Fitting a minibinder to the loops and strands of HutD

A protein surface built from loops and strands offers a binder mixed chemistry. Small nonpolar patches lie among charged side chains and exposed backbone, and covering them means replacing the hydrogen bonds that nearby groups make with water. That is the problem at this site on HutD, a protein from Alphaproteobacteria.

The target sequence: MPETVPKILPASDRRRTPSMEGGGETTAVAVDPPDSNASEFEWKVCLTSVASAGALSVLPGTDRTISVIEGNGLNIAVEGKPPVVLTPRSEPFAFPADAPATVSLVEGPVVVLNVMSRRQHWRHRVERRHLEGQHHLDAPGGVTILLSLGNLRVDAGHHAVELRRQDAILVEELVLLTTDIPVEAYLIRFTRV

The starting design, a helical minibinder of 63 residues: SDDNLVEVYKAQTPAQKKELAELLRAARASGDPAVEKATVKRYMDDFGFSKRQAKDLFLNGPI

Computed backbone of the complex, before any changes:
């Protein structure tokens, strides 16, 4: 129906939280329920700057997907798995957040997209998309969020919105994505179990 | 909206910042909601955070 106004999650309006051990900041793109704490959130999407090596938080019953969106790379060592190196060109990396893990920097600070969900009630999938020209994007059941790393026009029914780098949008219906120059984006989908 | 969490955190001493991080890490690793609740209260009582600020640090703290 054309009465639905797209819900932008702009980079400029996010609540900032200091990184207590990494010298950077975390901003919440979206969290469910709003204002939940670490034992009570069902899913969340956040951007975190990482400026030093350290242990990742251990969160019981939680699945995590990390993507590097800025910087030269992040080494991740999940207990019991081979280490991986993530760069902005890597696919999103999914692993259990209740497995101990450490990170270190390839060279200099990074910005990561961190997507988490409680596996008892939710599943999530994160896909990196290369957008060039026009693309249709549907919104099947569950929650769909698109994070843009560049200028991107989103047409939903009779409404259009413009996204800039690190803006996100809650996609609630079939949309048309349009860009003049190539844009990388991350498609985030949560489904109830 | 007057969110001054970054300013309140930066005003902590290095020893206080270390303690805040240690408390968060231990509470998250416990997976126990009672420990998390007690840690949020400790943040408020001993470090001067509001309830909302303490919850934000706990939810969005170090990756």
């Amino acid at each position: 129906m054309p009465e639905t106004v797209p819900k932008i999650l702009p980079a400029s309006d996010r609540r900032r939280t200091p990184s207590m051990e990494g010298g950077g900041e975390t901003t919440a793109v979206a969290v469910d329920p709003p204002d939940s704490n670490a034992s009570e959130f069902e899913w969340k999407v956040c951007l975190t700057s990482v400026a030093s090596a350290g242990a990742l938080s251990v969160l019981p019953g939680t699945d995590r997907t990390i993507s590097v969106i800025e910087g030269n790379g992040l080494n991740i060592a999940v207990e019991g798995k081979p280490p991986v190196v993530l760069t902005p060109r890597s696919e999103p990396f999914a692993f259990p957040a209740d497995a101990p893990a450490t990170v270190s920097l390839v060279e200099g600070p990074v910005v990561v997209l961190n997507v988490m969900s409680r596996r008892q009630h939710w599943r999530h999938r994160v896909e990196r998309r290369h957008l060039e020209g026009q693309h249709h994007l549907d919104a099947p059941g569950g929650v769909t969020i698109l994070l843009s790393l560049g200028n991107l026009r989103v047409d939903a029914g009779h409404h259009a919105v413009e996204l800039r780098r690190q803006d996100a949008i809650l996609v609630e219906e079939l949309v048309l994505l349009t860009t003049d120059i190539p844009v990388e984006a991350y498609l985030i989908r949560f489904t109830r179990v | 909206s007057d969110d001054n969490l970054v300013e309140v955190y930066k005003a902590q001493t290095p020893a206080q910042k270390k303690e805040l991080a240690e408390l968060l890490r231990a509470a998250r690793a416990s997976g126990d909601p009672a420990v998390e609740k007690a840690t949020v209260k400790r943040y408020m009582d001993d470090f001067g955070f509001s309830k909302r600020q303490a919850k934000d640090l706990f939810l969005n703290g170090p990756i």

Every structure and binding effect here is computed rather than measured. Each mutant is compared with its parent, the best design up to that point.

The first mutation is Asp56→Asn, in the binder's fourth helix. The starting design cannot be placed reliably on the target, so the aspartate's contacts are unknown. With this mutation, the binder's predicted hold loosens. The mutant has no trustworthy placement either, leaving no contacts to explain the cost of removing the charge. Asp56 stays.

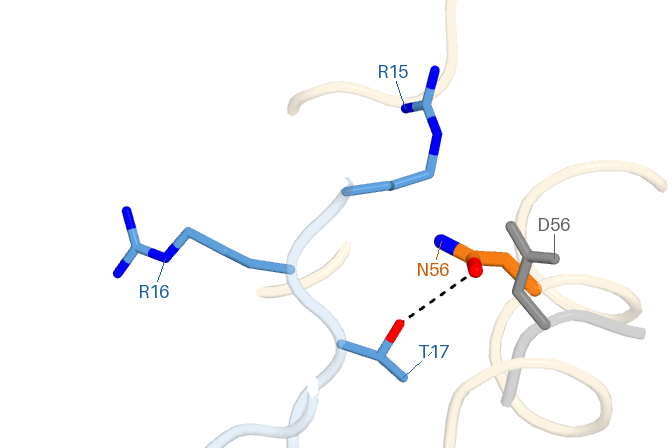
Asp56→Asn, with the old side chain in gray, the new one in orange, and target Arg15, Arg16 and Thr17 in blue. Throughout, dashed lines are the polar contacts of just the one model drawn; some don't hold up in repeat predictions, and the text doesn't count them.

Asn60→Phe lies a turn further along that helix, again with no known contacts beforehand. This variant is predicted to bind far more tightly than the parent, and replaces it. The complex now has a well-defined arrangement, with the ring against target Thr17, Thr26, Ala28, Val31 and Cys46, and its backbone hydrogen-bonded to Thr26. These small side chains probably leave a hollow that suits a broad nonpolar group.

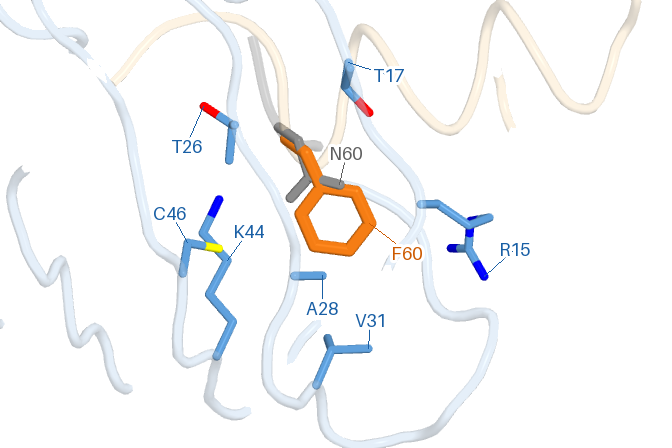
Asn60→Phe beside target Thr17, Thr26, Ala28, Val31 and Cys46.

Next comes Glu36→Asp + Phe60→Asn. Glu36, in the third helix, touches target Asn37 and Ala38 and hydrogen-bonds to Ala38 and Ser39, while Phe60 covers the patch just described. The pair greatly destabilizes the modelled complex and is dropped. Asp36 keeps the hydrogen bonds, but Asn60 no longer reaches target Ala28, Val31 or Cys46, making the missing ring the likelier cause.

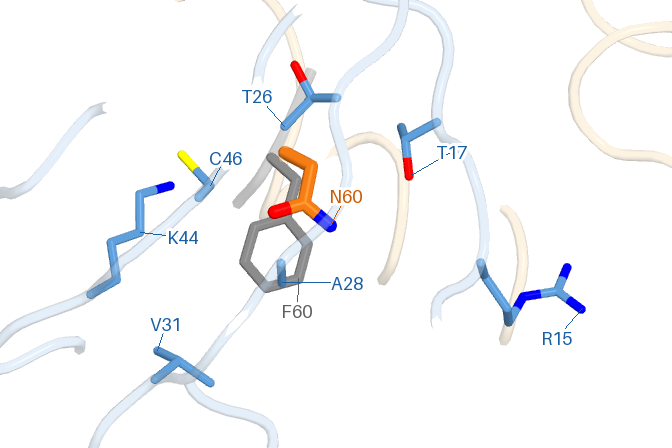
Phe60→Asn beside target Thr17, Thr26, Ala28, Val31 and Cys46.

Gly61→Ala adds a methyl group to the binder's tail, where glycine skims target Thr17, Pro18, Ser19 and Thr26. Predicted binding suffers badly, so glycine stays. Alanine makes only glancing contacts, and binder Arg25 and Arg28 lose hydrogen bonds to the target. The tail may need a backbone shape or close approach that only glycine allows.

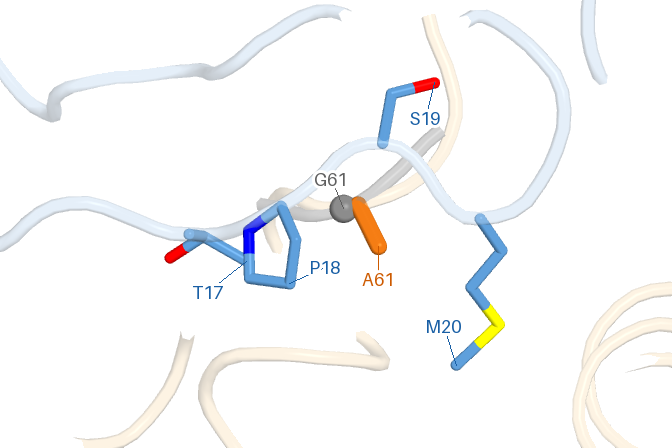
Gly61→Ala with target Thr17, Pro18, Ser19 and Met20.

Leu5→Ser changes a first-helix residue that rests on target Thr17 and Pro18. With serine, the computed hold loosens, and leucine is retained. Ser5 hydrogen-bonds to the backbone of target Arg16, but that apparently cannot repay the lost nonpolar contact. Binder Arg25 and Arg28 also lose hydrogen bonds again.

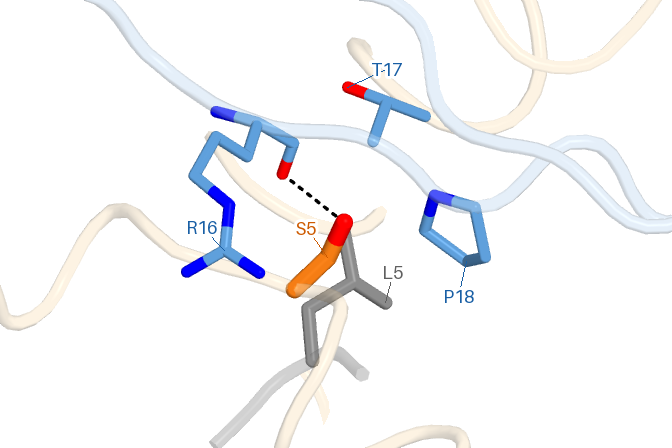
Leu5→Ser with target Arg16, Thr17 and Pro18.

Gly61→Ser puts a small polar side chain at the position that skims the target loop around Pro18. The variant is predicted to bind far less tightly than the parent and is set aside. Serine touches target Met20 and hydrogen-bonds to the backbone of Pro18 and Met20. Since alanine also fares badly, having no side chain seems to matter more here than gaining contacts.

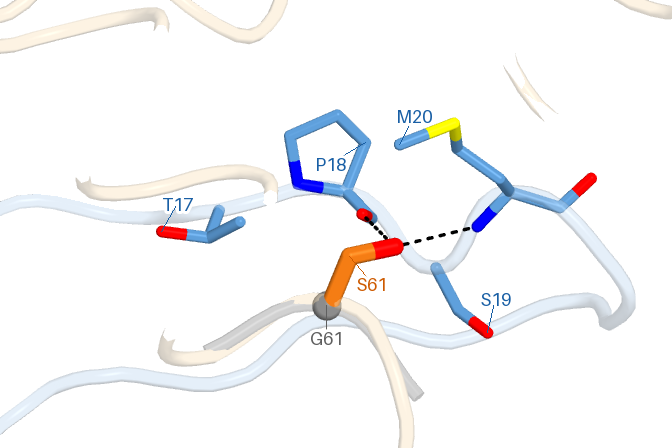
Gly61→Ser with target Thr17, Pro18, Ser19 and Met20.

Arg28→Asn + Pro62→Gly alters the second helix and the tail. Arg28 hydrogen-bonds to target Ser57 and touches target Leu59, but sits near the target's similarly charged Lys44. Pro62 leans on target Met20. The combination stabilizes the predicted complex and becomes the parent. Asn28 still touches Leu59, Gly62 only grazes the target, and binder Ile63 shifts from target Thr48 to Glu21 and Val50. Less repulsion or a freer tail could be responsible, and this mutant cannot separate them.

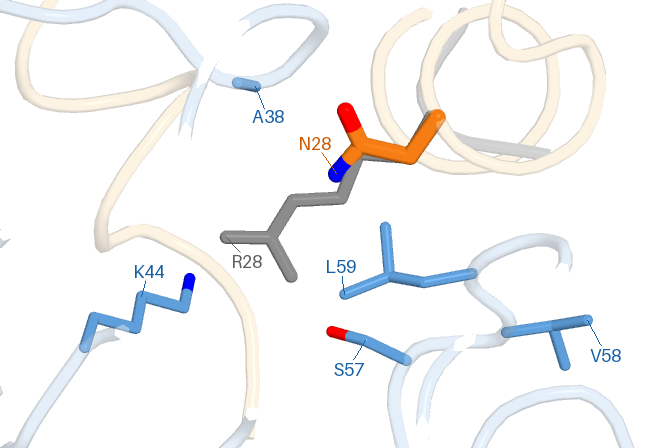
Arg28→Asn near target Lys44, Ser57 and Leu59.

Phe58→Ile replaces a fourth-helix ring that merely brushes target Ala38. Predicted binding improves, and the mutation is carried forward. Isoleucine brushes the same residue just as lightly, so the contacts do not explain the gain.

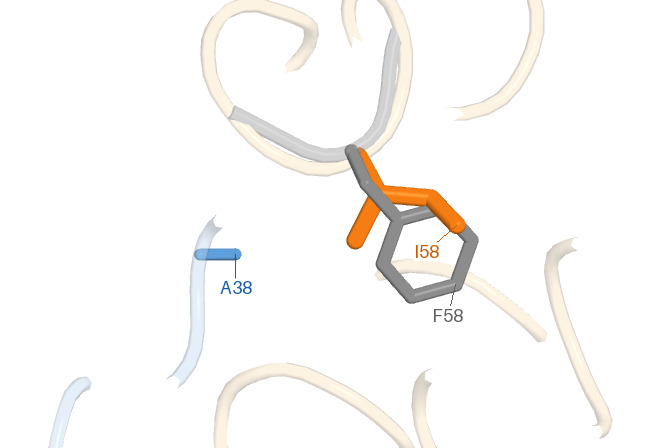
Phe58→Ile near target Ala38.

Glu36→Asp, now alone, shortens the side chain that hydrogen-bonds to target Ala38 and Ser39. The modelled hold is essentially unchanged, and the parent stays. Aspartate preserves those bonds, which supports blaming position 60 for the earlier double mutant's decline.

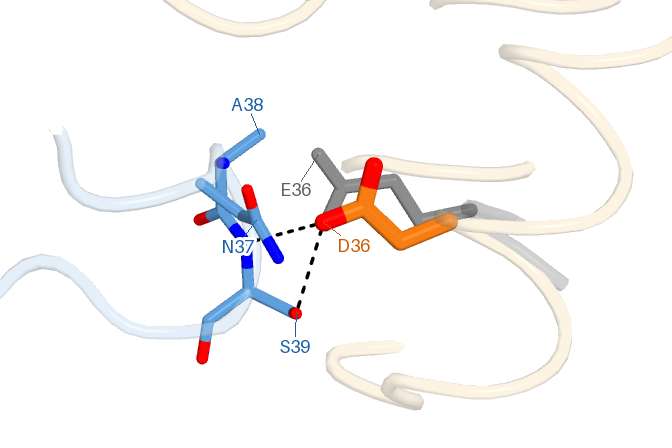
Glu36→Asp with target Asn37, Ala38 and Ser39.

Glu36→Tyr swaps the same hydrogen-bonding acid for an aromatic ring. This variant is expected to bind about as tightly as the parent and is not adopted. Tyrosine lies against target Ala38 and Ser39 without the hydrogen bonds, suggesting that they add little or that surface contact can replace them.

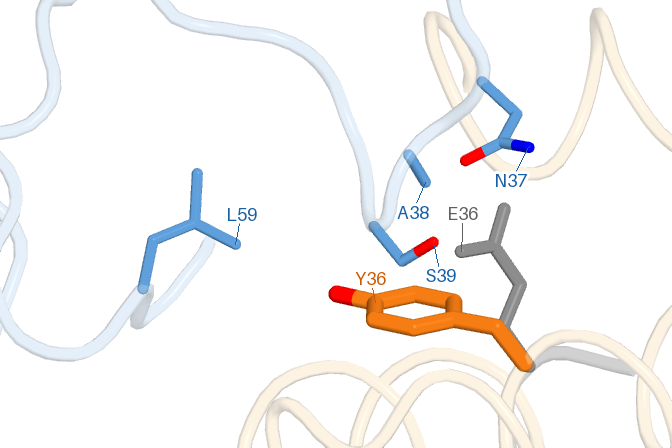
Glu36→Tyr with target Asn37, Ala38, Ser39 and Leu59.

Arg25→Lys, in the second helix, changes the salt-bridge partner of target Glu21. It leaves the computed complex about as stable as before, and Arg25 remains. Lysine finds no lasting contact, so the bridge probably contributes little, as is common when water competes for charged groups.

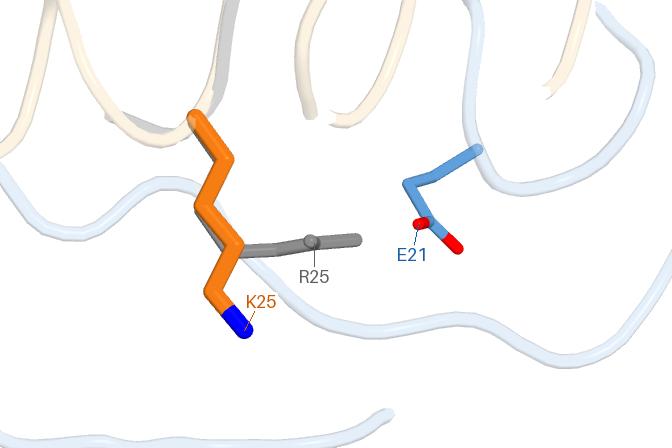
Arg25→Lys near target Glu21.

Asp3→Tyr + Ala21→Ile enlarges two residues. Asp3, near the binder's start, has no persistent target contact, and Ala21, in the second helix, grazes target Met20. Predicted binding is largely unaffected, so neither is kept. Tyr3 reaches target Arg15 and Ile21 settles against Met20, but binder Tyr43 loses its contact with that methionine, perhaps cancelling any gain.

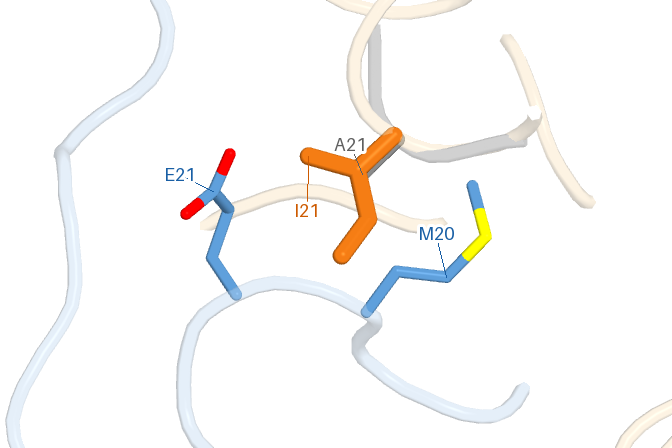
Ala21→Ile with target Met20 and Glu21.

Leu59→Lys puts a charge in the fourth helix, where leucine contacts target Ala38 and Phe41 and makes a backbone hydrogen bond to target Lys44. With lysine, the predicted hold is much the same, and the parent stands. The backbone bond and Ala38 contact survive, while a new hydrogen bond to the backbone of target Ser36 may offset leaving Phe41.

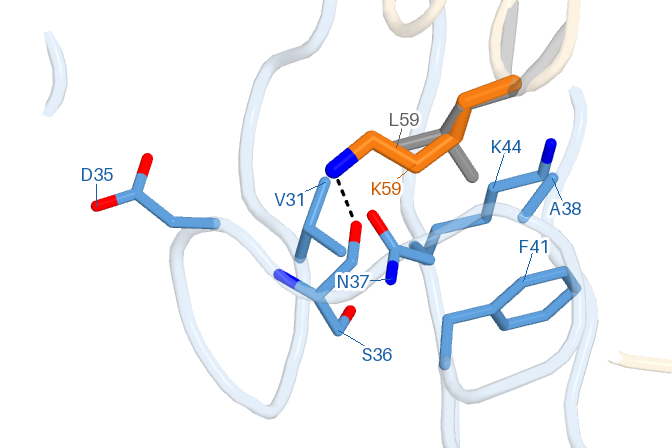
Leu59→Lys with target Ser36, Ala38, Phe41 and Lys44.

Phe60→Tyr adds a hydroxyl to the ring covering the target's patch around Ala28. The variant is predicted to bind about as tightly as the parent, which keeps Phe60. Tyrosine retains every contact except target Val31, so either ring appears to suit the site.

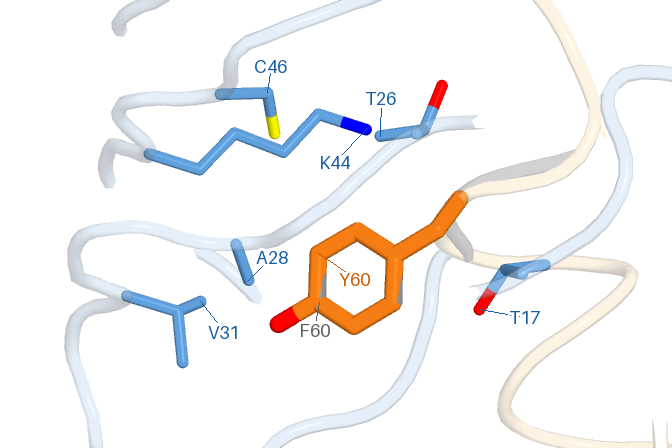
Phe60→Tyr beside target Thr17, Thr26, Ala28, Val31 and Cys46.

Asn28→Leu + Phe60→Asn changes the residue touching target Leu59 and removes that same ring. The pair leaves the modelled complex about as stable as before and is not carried forward. Asn60 again keeps only target Thr17 and Thr26, while Leu28 lightly touches target Ala38 and the stretch from Ser57 to Pro60. The contacts do not explain why losing the ring is tolerated now. Leucine may compensate, or the parent's acquired mutations may make it less dependent on position 60.

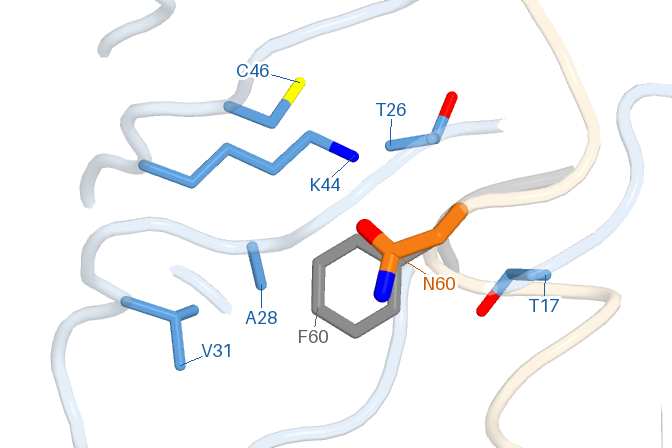
Phe60→Asn with target Thr17, Thr26, Ala28, Val31 and Cys46.

In Leu5→Met + Arg52→Asp, the leucine rests on target Thr17 and Pro18, and the fourth-helix arginine sits near another positive charge, target Arg15. Computed binding is about the same, and the parent is retained. Methionine covers the same residues as leucine. Asp52 removes the repulsion but makes no stable contact, hinting that this charge matters little.

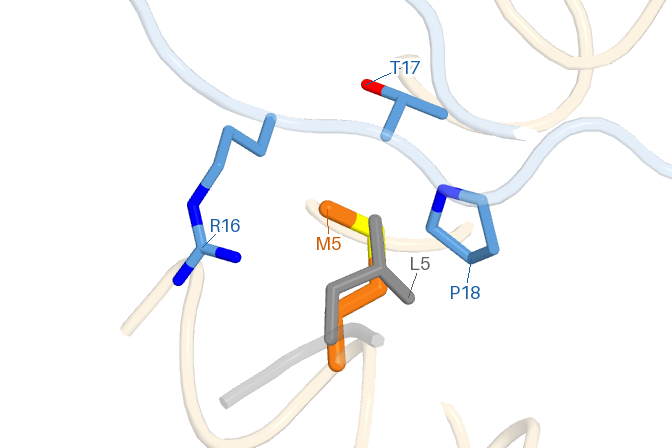
Leu5→Met with target Arg16, Thr17 and Pro18.

Leu20→Ala trims a second-helix side chain lying against target Met20. With alanine, the predicted hold scarcely changes, and Leu20 stays. Alanine still touches the methionine, and other binder residues around it probably make the extra bulk dispensable.

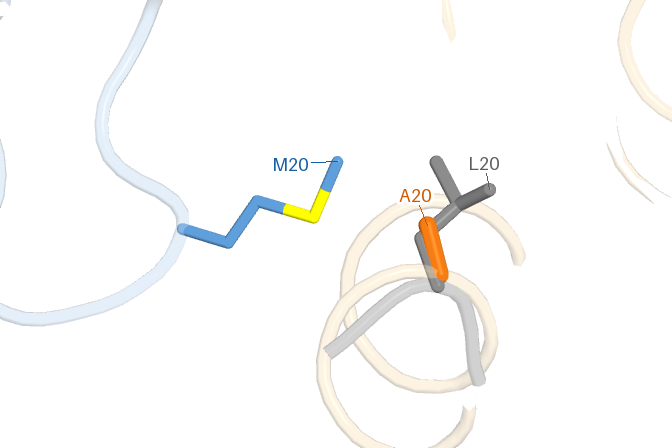
Binder Leu20→Ala beside target Met20.

Asn28→Arg restores the original residue at the position touching target Leu59. This variant is predicted to bind about as tightly as the parent, so Asn28 remains. Arginine regains both its hydrogen bond to target Ser57 and its closeness to target Lys44, while binder Ile63 trades its bonds to Ser57 for one to target Glu21. The even result suggests that Pro62→Gly supplied the earlier paired gain, although the parent has since changed at position 58.

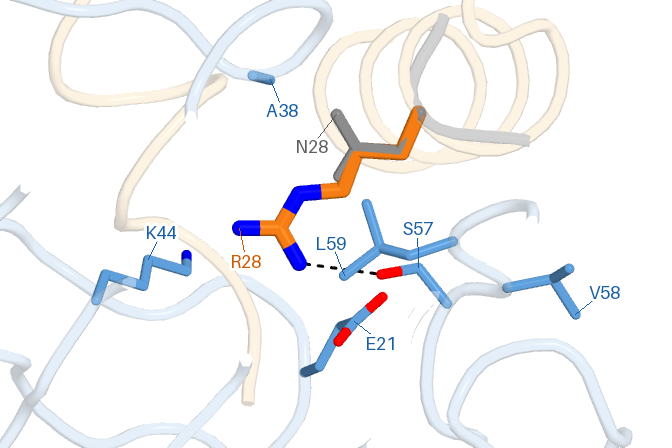
Asn28→Arg with target Glu21, Lys44, Ser57 and Leu59.

The best design in the series carries Arg28→Asn + Phe58→Ile + Asn60→Phe + Pro62→Gly. It has a confidently modelled interface and is predicted to bind far better than the start.

Its sequence: SDDNLVEVYKAQTPAQKKELAELLRAANASGDPAVEKATVKRYMDDFGFSKRQAKDLILFGGI

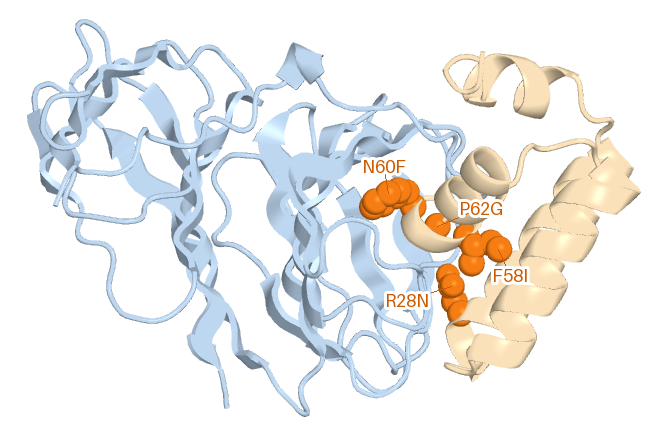
The final complex, with the target in pale blue, the binder in pale orange, and side chains that differ from the start as orange spheres.

The predictions favor a binder anchored by the end of its fourth helix and its tail. Position 60 suits phenylalanine or tyrosine over the target patch around Thr26, Ala28 and Cys46, although asparagine is tolerated in a later variant carrying Leu28. Glycine is strongly preferred at 61 and probably helps at 62, with binder Ile63 reaching target Glu21, Val50 and Leu56. Isoleucine outranks phenylalanine at 58 for reasons that remain unclear.

Elsewhere, they favor leucine or methionine at binder position 5 and aspartate at 56, which forms a salt bridge with target Arg15 in the final model. Binder Tyr9, Leu20, Leu24, Tyr43 and Leu57 surround target Met20, though position 20 can be smaller. Binder positions 25, 28, 36 and 59 accept the alternatives tried. The changes to avoid are serine at 5, neutralizing Asp56, dropping the ring at 60 without support elsewhere, and adding even a small side chain at 61, whatever hydrogen bonds it offers.